The target is the archaeal 50S ribosomal protein L18e.

Target sequence: MTKTNKEVLQMITNLKNMESKLISRVADEISRTGKKGREVNLTRLNRFTKENETIIVPGKVLGGGDIDHKITISALKFSRGALSKLEKSGSKIVPLYELMKEPVQGKKIRIIG

Starting nanobody, numbered sequentially along the chain: QVQLVESGGGSVQAGGSLRLSCAASGSSFRLILMGWYRQAPGKQRELVAAISSRGSTEYADFVKGRFTISRDNAKNTVYLQMNSLKPEDTAVYYCKALALPRSNPNELYQYWGQGTQVTVSS

Folding the sequences together gives this model.
Amino acid sequence: MTKTNKEVLQMITNLKNMESKLISRVADEISRTGKKGREVNLTRLNRFTKENETIIVPGKVLGGGDIDHKITISALKFSRGALSKLEKSGSKIVPLYELMKEPVQGKKIRIIG
Amino acid sequence: QVQLVESGGGSVQAGGSLRLSCAASGSSFRLILMGWYRQAPGKQRELVAAISSRGSTEYADFVKGRFTISRDNAKNTVYLQMNSLKPEDTAVYYCKALALPRSNPNELYQYWGQGTQVTVSS
Repeated sequence: MTKTNKEVLQMITNLKNMESKLISRVADEISRTGKKGREVNLTRLNRFTKENETIIVPGKVLGGGDIDHKITISALKFSRGALSKLEKSGSKIVPLYELMKEPVQGKKIRIIG
Repeated sequence: QVQLVESGGGSVQAGGSLRLSCAASGSSFRLILMGWYRQAPGKQRELVAAISSRGSTEYADFVKGRFTISRDNAKNTVYLQMNSLKPEDTAVYYCKALALPRSNPNELYQYWGQGTQVTVSS
């Protein structure tokens, strides 16, 4: 086992842990019921979003239904079906820390949950 | 609308300390997360520390216990105590807030301060 493989795996694990903690904090703060992990399917996303909107789902995105327009979306988890369909719609799946780094003052992000 | 005003930056020698402050102003919002990012020349802006409205903290690995983030919710102010400073900490430090308007709690807004320079010399 080389130094590079071990160190890379640890770095990836640390980055995933930091991202998960950060989005969980955001989810905790915006939860209307005090519960973490909302589930939102593509039918709901298609109904309540418009093309090119930036979306946070404070929970898991499920593959039920379809989406007919592209969005930029961050969520705690995505099902395989959701990933496939979002890619087919041209949607951009981004980590929350990428959205949070943007130096755009007053950027609006919609919460669907 | 939220405005963020940073203070406390400056120049120090390695091993020194600085305390950054960021006061948020505006009405009809809840600041669900506040934090500090930094950007050194030629590098991307990176998270340093964040704190939730309930006091939960997150730190980047490079902090290694040298910095402490704290928050005074009554004053809408966040602080970053920076100890044992190294030349590698030289950067512009930006305050950031995530805000939920009370009138429209399904819309999250990001706000940044103007940045404050921290310079650590050998």

All structures and binding effects described here come from computation, and none has been measured.

## Variant 1: position 108

Changing the binder's leucine 108 to glutamate is predicted to destabilize the complex severely. In the parent sequence, this CDR3 leucine rests against target Ile109 and Ile111 while its backbone hydrogen-bonds to that of Ile109. With glutamate, the calculation finds no reliable binding arrangement, probably because a carboxylate is costly to bury among hydrocarbon side chains. Leucine stays.

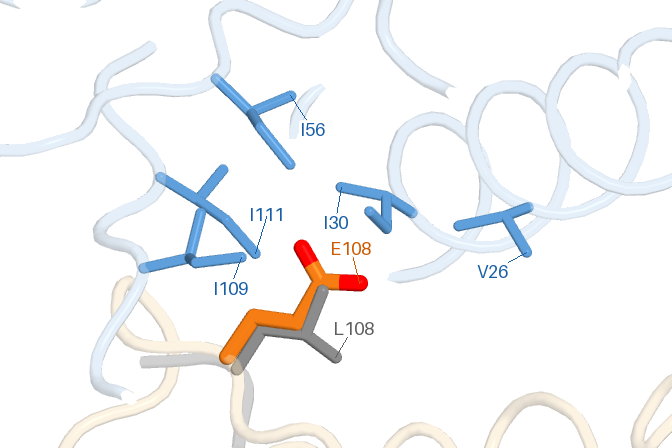
Leucine 108 to glutamate, with the old side chain gray, the new one orange, and target residues including Ile109 and Ile111 blue. Each close-up shows one of several predicted models, with close polar atoms joined by dashes; some don't hold up in repeat predictions, and the text doesn't count them.

## Variant 2: position 108

Substituting the same residue, leucine 108 to isoleucine, is predicted to be harmless. Isoleucine keeps the backbone bond and the contacts with target Ile109 and Ile111, although binder Ser52 and Gln110 lose contacts elsewhere. A similarly sized aliphatic group seems to serve as well, but without a gain the parent sequence stands.

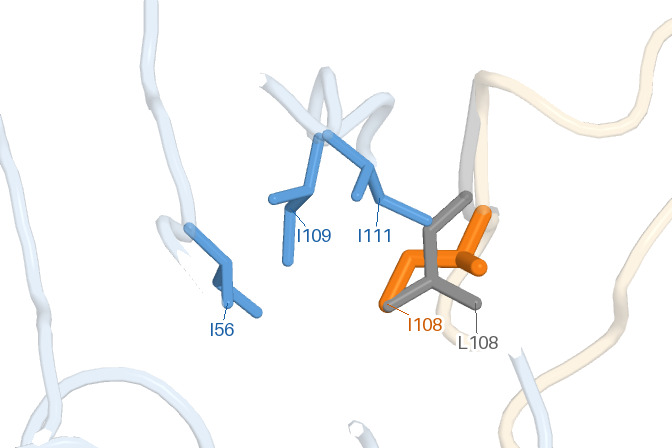
Leucine 108 to isoleucine beside target Ile56, Ile109 and Ile111.

## Variant 3: positions 58 and 110

With glutamate 58 to asparagine in CDR2 and glutamine 110 to leucine in CDR3, the nanobody is expected to be a much stronger binder. Glu58 had a salt bridge with target Arg25, whereas Asn58 only grazes that helix. Leu110 gives up glutamine's hydrogen bond to the target's Leu99 backbone, keeps the backbone pairing with Gly106 and Lys107, and lies against Lys107 and Ile109.

Polar contacts are lost, so simply tallying them would mislead here. The substitutions arrive together and neither can take sole credit. Both enter the parent sequence.

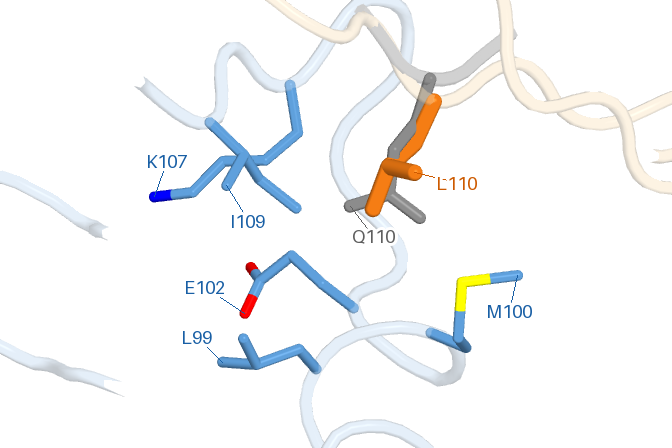
Glutamine 110 to leucine, with target Leu99, Met100, Lys107 and Ile109.

## Variant 4: position 108

Leucine 108 to phenylalanine ranks lower than the new parent sequence. The ring touches target Ile56, Ile109 and Ile111 and the backbone bond survives, but binder Leu110 loses contact with target Lys107. A rigid aromatic group may fit this hydrophobic patch less comfortably than an aliphatic one, so leucine is retained.

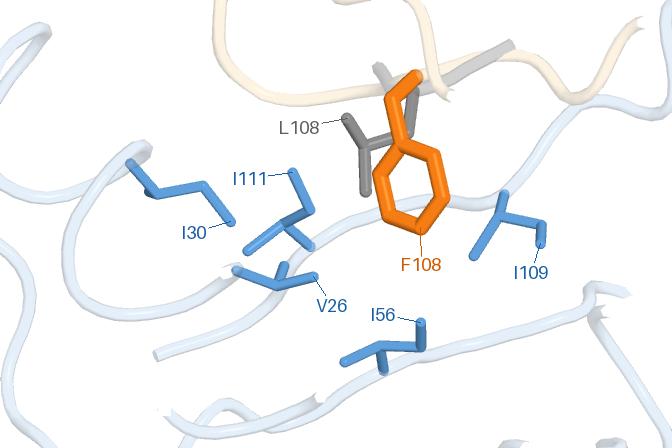
Leucine 108 to phenylalanine among target Val26, Ile30, Ile56, Ile109 and Ile111.

## Variant 5: positions 32 and 109

The calculation disfavors isoleucine 32 to lysine combined with tyrosine 109 to threonine. In CDR1, Lys32 keeps isoleucine's contact with target Glu29 and adds a hydrogen bond to its backbone, while binder Arg30 loses its bonds to that residue. In CDR3, Thr109 touches target Gly106 instead of Lys108, and the salt bridge from binder Glu107 to Lys108 disappears. Either substitution could be responsible, and neither is kept.

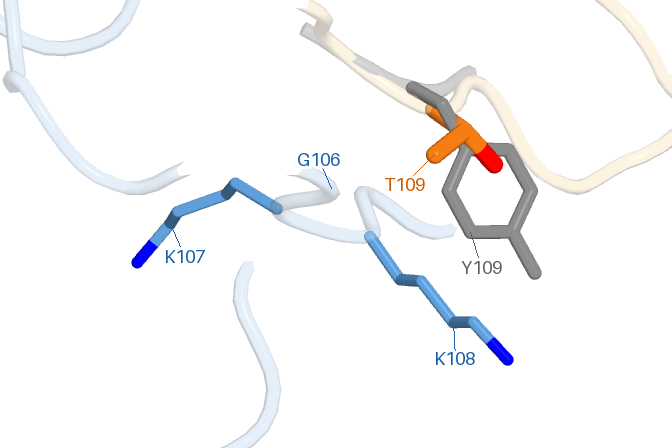
Tyrosine 109 to threonine near target Gly106, Lys107 and Lys108.

## Variant 6: position 107

Glutamate 107 to tyrosine is predicted to stabilize the complex. The glutamate formed a salt bridge with target Lys108. Tyrosine still lies along Lys108 and also reaches target Arg110, adding both surface contact and a hydrogen bond. Lysine and arginine have long hydrocarbon stems, and covering these may be worth more than pairing with one charged tip. Tyr107 joins the parent sequence.

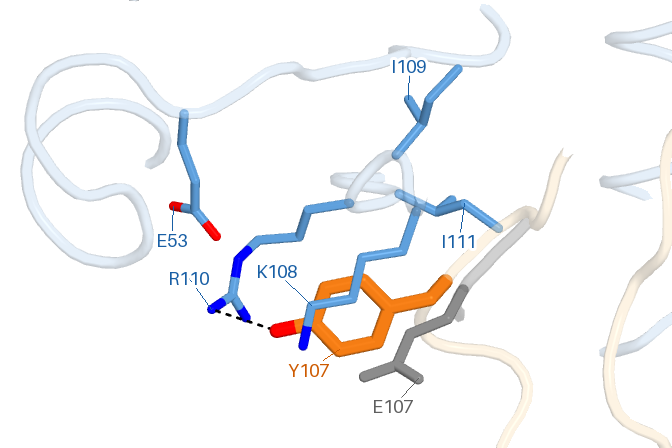
Glutamate 107 to tyrosine alongside target Lys108 and Arg110.

## Variant 7: positions 100 and 109

A variant carrying leucine 100 to phenylalanine and tyrosine 109 to glutamine ranks far lower. Binder residue 100, in CDR3, trades its contact with target Thr33 for one with Ile111. Gln109 stays against target Lys108 and gains a hydrogen bond to the Gly106 backbone, while binder Leu33 loses touch with target Met100. These modest shifts do not explain so large a drop. The pair is discarded.

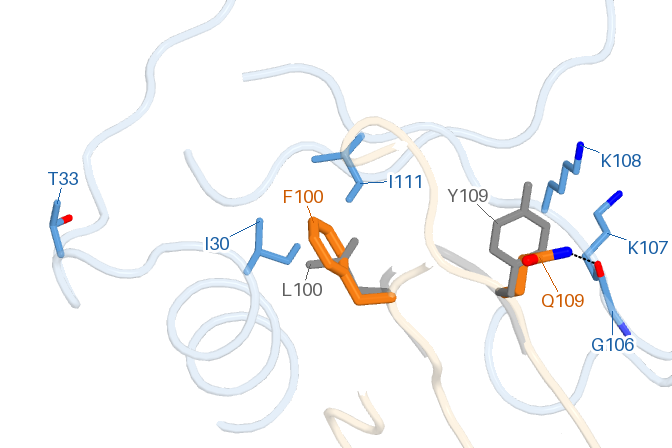
Leucine 100 to phenylalanine and tyrosine 109 to glutamine, with target Thr33, Gly106, Lys108 and Ile111.

## Variant 8: position 110

Leucine 110 to threonine leaves the ranking essentially unchanged. Threonine loses the side-chain contacts with target Lys107 and Ile109 but preserves the backbone bonds to Gly106 and Lys107, and a few contacts appear elsewhere. This suggests that the main chain does much of the work here. The parent sequence keeps leucine.

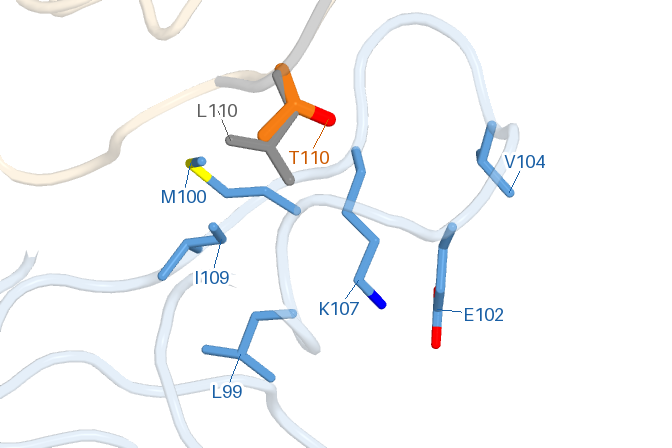
Leucine 110 to threonine near target Met100, Lys107 and Ile109.

## Variant 9: positions 33 and 54

Together, leucine 33 to tryptophan and arginine 54 to glutamine are predicted to be harmful. Trp33 in CDR1 touches the same target residues as leucine, Leu22 and Met100. Gln54 in CDR2 leaves the like-charged target Arg32 and hydrogen-bonds to Arg25, but binder Ser56 and Thr57 lose their hold on Arg25. Tryptophan's bulk or the CDR2 rearrangement might be the cost, and both substitutions are dropped.

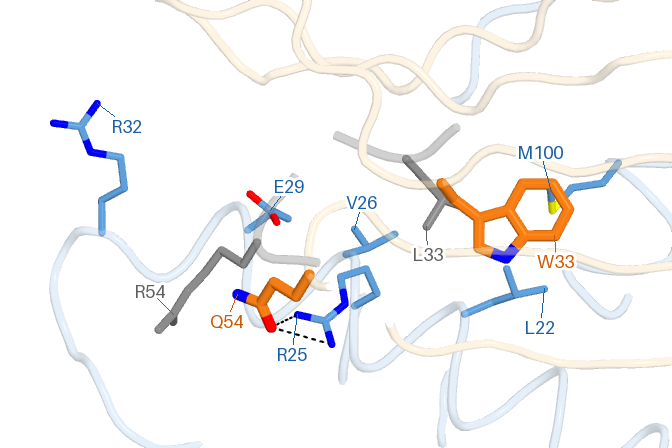
Leucine 33 to tryptophan and arginine 54 to glutamine, with target Leu22, Arg25, Arg32 and Met100.

## Variant 10: position 109

Tyrosine 109 to arginine is predicted to be neutral. Arginine maintains the contact with target Lys108 and adds a hydrogen bond to the Gly106 backbone, but it also brings positive charge close to that lysine. The effects may cancel, along with several contacts exchanged elsewhere. Tyrosine remains.

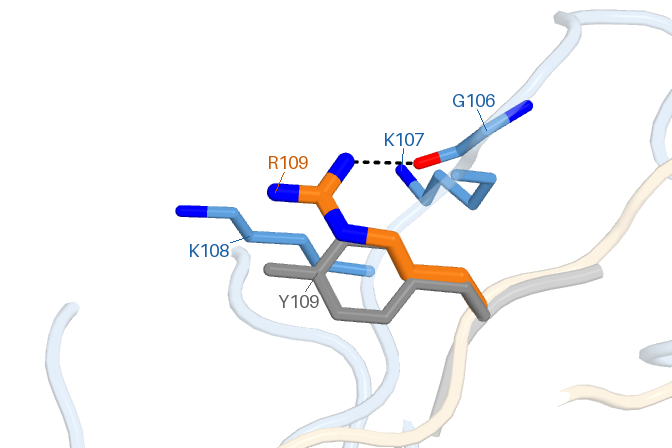
Tyrosine 109 to arginine beside target Gly106 and Lys108.

## Variant 11: positions 58 and 107

Asparagine 58 to glutamate plus tyrosine 107 to glutamate is expected to give a much weaker binder. Glu107 regains its salt bridge with target Lys108 but loses Arg110. Glu58 presses against target Lys21 and Leu22 without recovering its salt bridge to Arg25. The drop is larger than the earlier gain from Tyr107 alone, hinting that glutamate at 58 carries its own penalty, perhaps from charge next to a leucine. Neither reversion is kept.

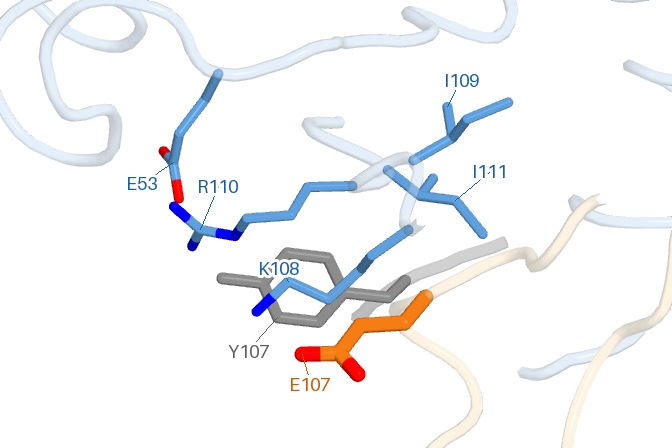
Tyrosine 107 to glutamate, with target Lys108 and Arg110.

## Variant 12: position 53

The calculation is indifferent to serine 53 to histidine in CDR2. The serine's hydrogen bond to target Glu29 gives way to a glancing contact, while binder Arg54 settles against Glu29. That bond appears to be replaceable, though the parent sequence retains serine.

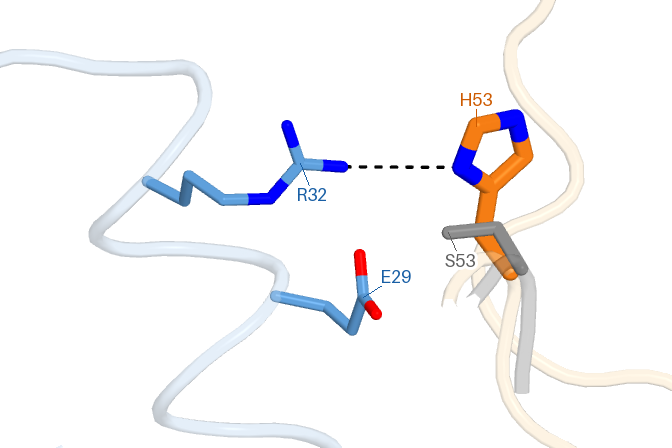
Serine 53 to histidine near target Glu29 and Arg32.

## Variant 13: positions 105 and 108

Proline 105 to glutamate with leucine 108 to aspartate is strongly disfavored by the calculation. Binder Pro105 only brushed target Lys36 and Ile111, whereas Leu108 sat against Ile111 and paired with the Ile109 backbone. No dependable model of the complex emerges. Given the result with glutamate at 108, aspartate is the likelier cause, although losing proline could also alter the loop. Both are rejected.

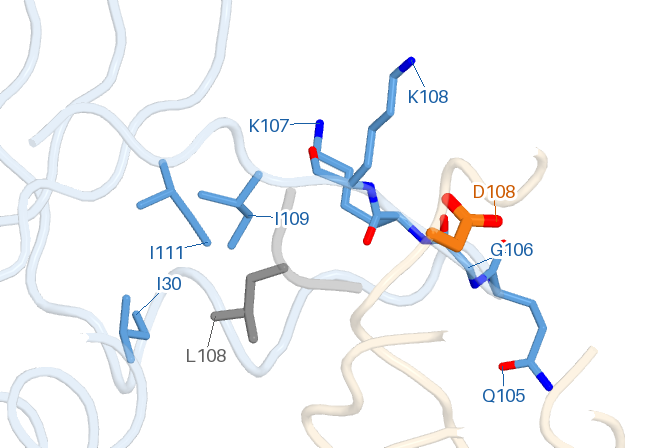
Leucine 108 to aspartate, with the variant laid onto the earlier design's pose near target Ile30, Ile109 and Ile111.

## Variant 14: position 107

Tyrosine 107 to isoleucine ranks about level with the parent sequence. Isoleucine cannot make the hydrogen bond to target Arg110, yet it still covers both Lys108 and Arg110. This supports the inference that tyrosine's advantage over glutamate comes mostly from nonpolar contact. Tyr107 stays.

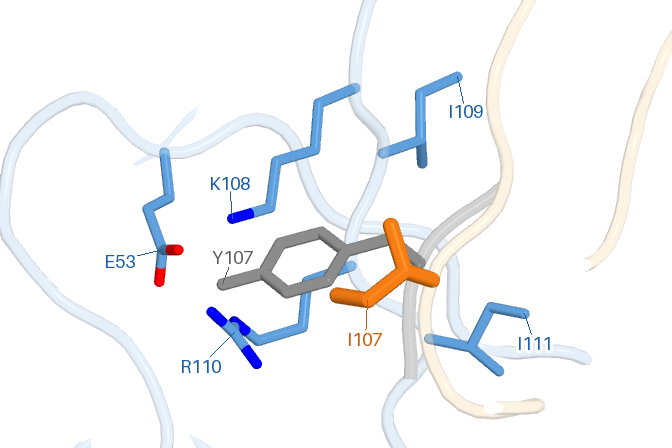
Tyrosine 107 to isoleucine against target Lys108 and Arg110.

## Variant 15: position 52

Serine 52 to lysine in CDR2 is predicted to destabilize the complex. The serine sat just within reach of target Glu29. Lysine lies against target Arg25 rather than forming a salt bridge with Glu29, and binder Ser56 loses its Arg25 contact. Crowding and like charge are plausible reasons, and serine is retained.

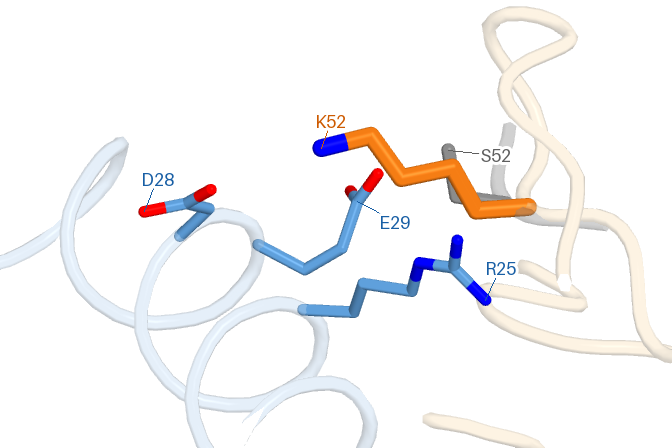
Serine 52 to lysine near target Arg25, Asp28 and Glu29.

## Variant 16: position 32

Isoleucine 32 to arginine is favored by the calculation. Arginine preserves the contact with target Glu29 and adds a hydrogen bond to its backbone. Binder Leu33 also gains a backbone bond to Glu29, although binder Arg30 loses its salt bridge there. The benefit seems to come from hydrogen bonding at this end of the target helix. Lysine made similar contacts in variant 5, but its effect was mixed with that of Thr109. Arg32 enters the parent sequence.

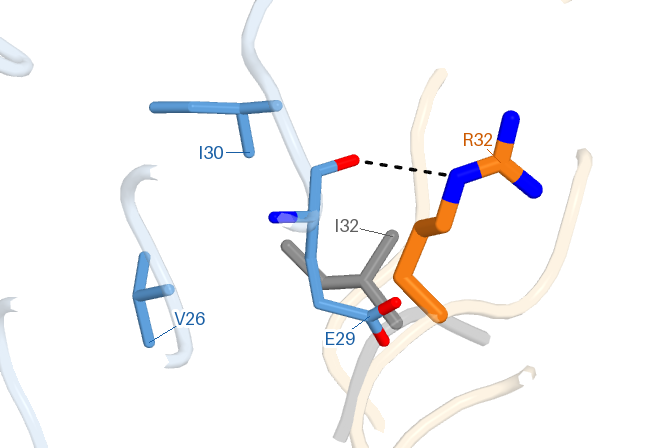
Isoleucine 32 to arginine, with target Val26, Glu29 and Ile30.

## Variant 17: positions 56 and 57

Serine 56 to alanine and threonine 57 to valine are together predicted to be harmless. As before, binder residue 56 rests against target Arg25 and residue 57 only skims it. Neither CDR2 hydroxyl seems necessary, but with no gain the parent sequence is unchanged.

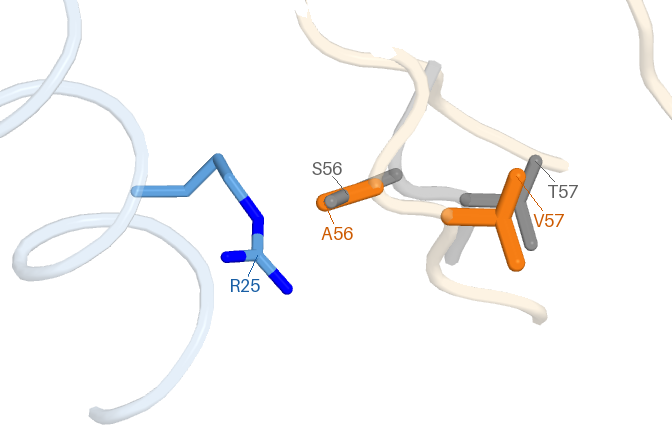
Serine 56 to alanine and threonine 57 to valine beside target Arg25.

## Variant 18: position 110

Leucine 110 to proline is predicted to be very harmful. Proline keeps the backbone bond to target Gly106 and the contact with Ile109, but loses the bond to Lys107 and the contact with Met100. It has no amide hydrogen to donate and restricts the chain's shape, which probably explains why threonine is tolerated here and proline is not. Leucine stays.

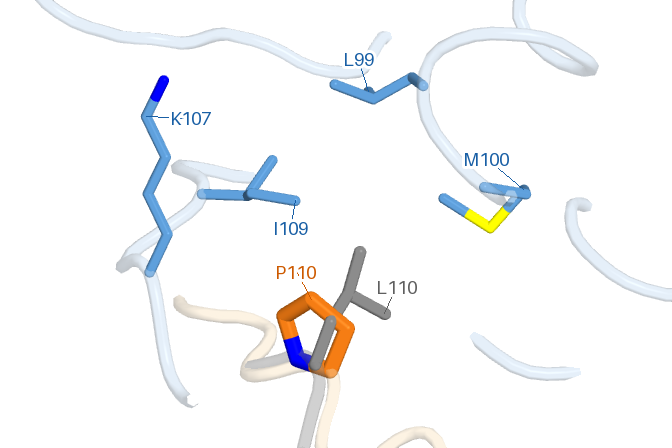
Leucine 110 to proline, with target Met100, Lys107 and Ile109.

## Variant 19: position 106

Asparagine 106 to histidine makes no appreciable difference to the ranking. Both residues engage target Ile111 through a backbone-to-backbone hydrogen bond, so the side chain appears to matter little. Asparagine is kept.

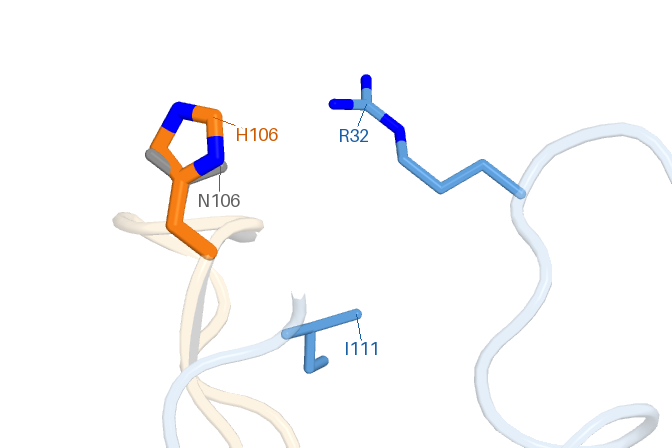
Asparagine 106 to histidine near target Arg32 and Ile111.

## The resulting design

The best design carries isoleucine 32 to arginine, glutamate 58 to asparagine, glutamate 107 to tyrosine and glutamine 110 to leucine. It is expected to be a much stronger binder than the starting nanobody, and its interface is modelled with confidence.

Final sequence: QVQLVESGGGSVQAGGSLRLSCAASGSSFRLRLMGWYRQAPGKQRELVAAISSRGSTNYADFVKGRFTISRDNAKNTVYLQMNSLKPEDTAVYYCKALALPRSNPNYLYLYWGQGTQVTVSS

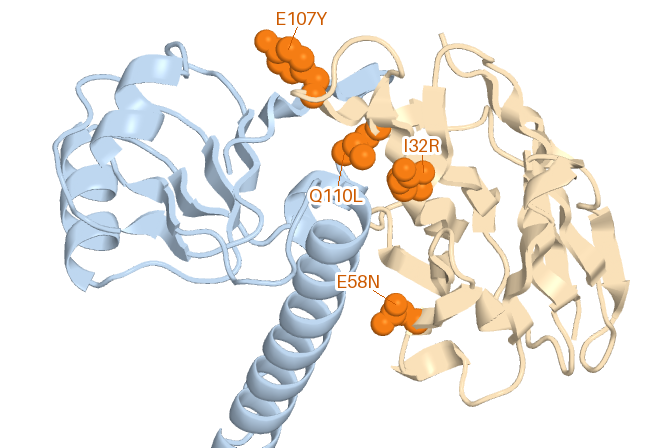
The whole final complex, with the target pale blue, the binder pale orange, and side chains that differ from the start as orange spheres.

## What the target wants

Above all, the predictions favor a CDR3 whose residues 106, 108 and 110 pair backbone to backbone with the target strand from Gly106 to Ile111. Binder position 108 needs a medium aliphatic side chain, leucine or isoleucine, for the patch formed by target Ile30, Ile56, Ile109 and Ile111. Position 107 does best with tyrosine or isoleucine across target Lys108 and Arg110, and position 110 accepts leucine or threonine.

On the target helix, the predictions favor arginine at binder position 32 against Glu29, a small residue at 52 and, less certainly, neutral asparagine at 58 near Arg25. Binder Tyr37, Lys96 and Trp112 contact the target stretch from Met100 to Gln105, but were never varied. Binder positions 53, 56, 57 and 106 tolerate the changes tried, and 109 accepts arginine.

The substitutions to avoid, by these calculations, are an acid or phenylalanine at 108, proline at 110 and lysine at 52. Although this face of the target is rich in lysine and arginine, the predictions favor covering those side chains with uncharged groups over meeting them with glutamates.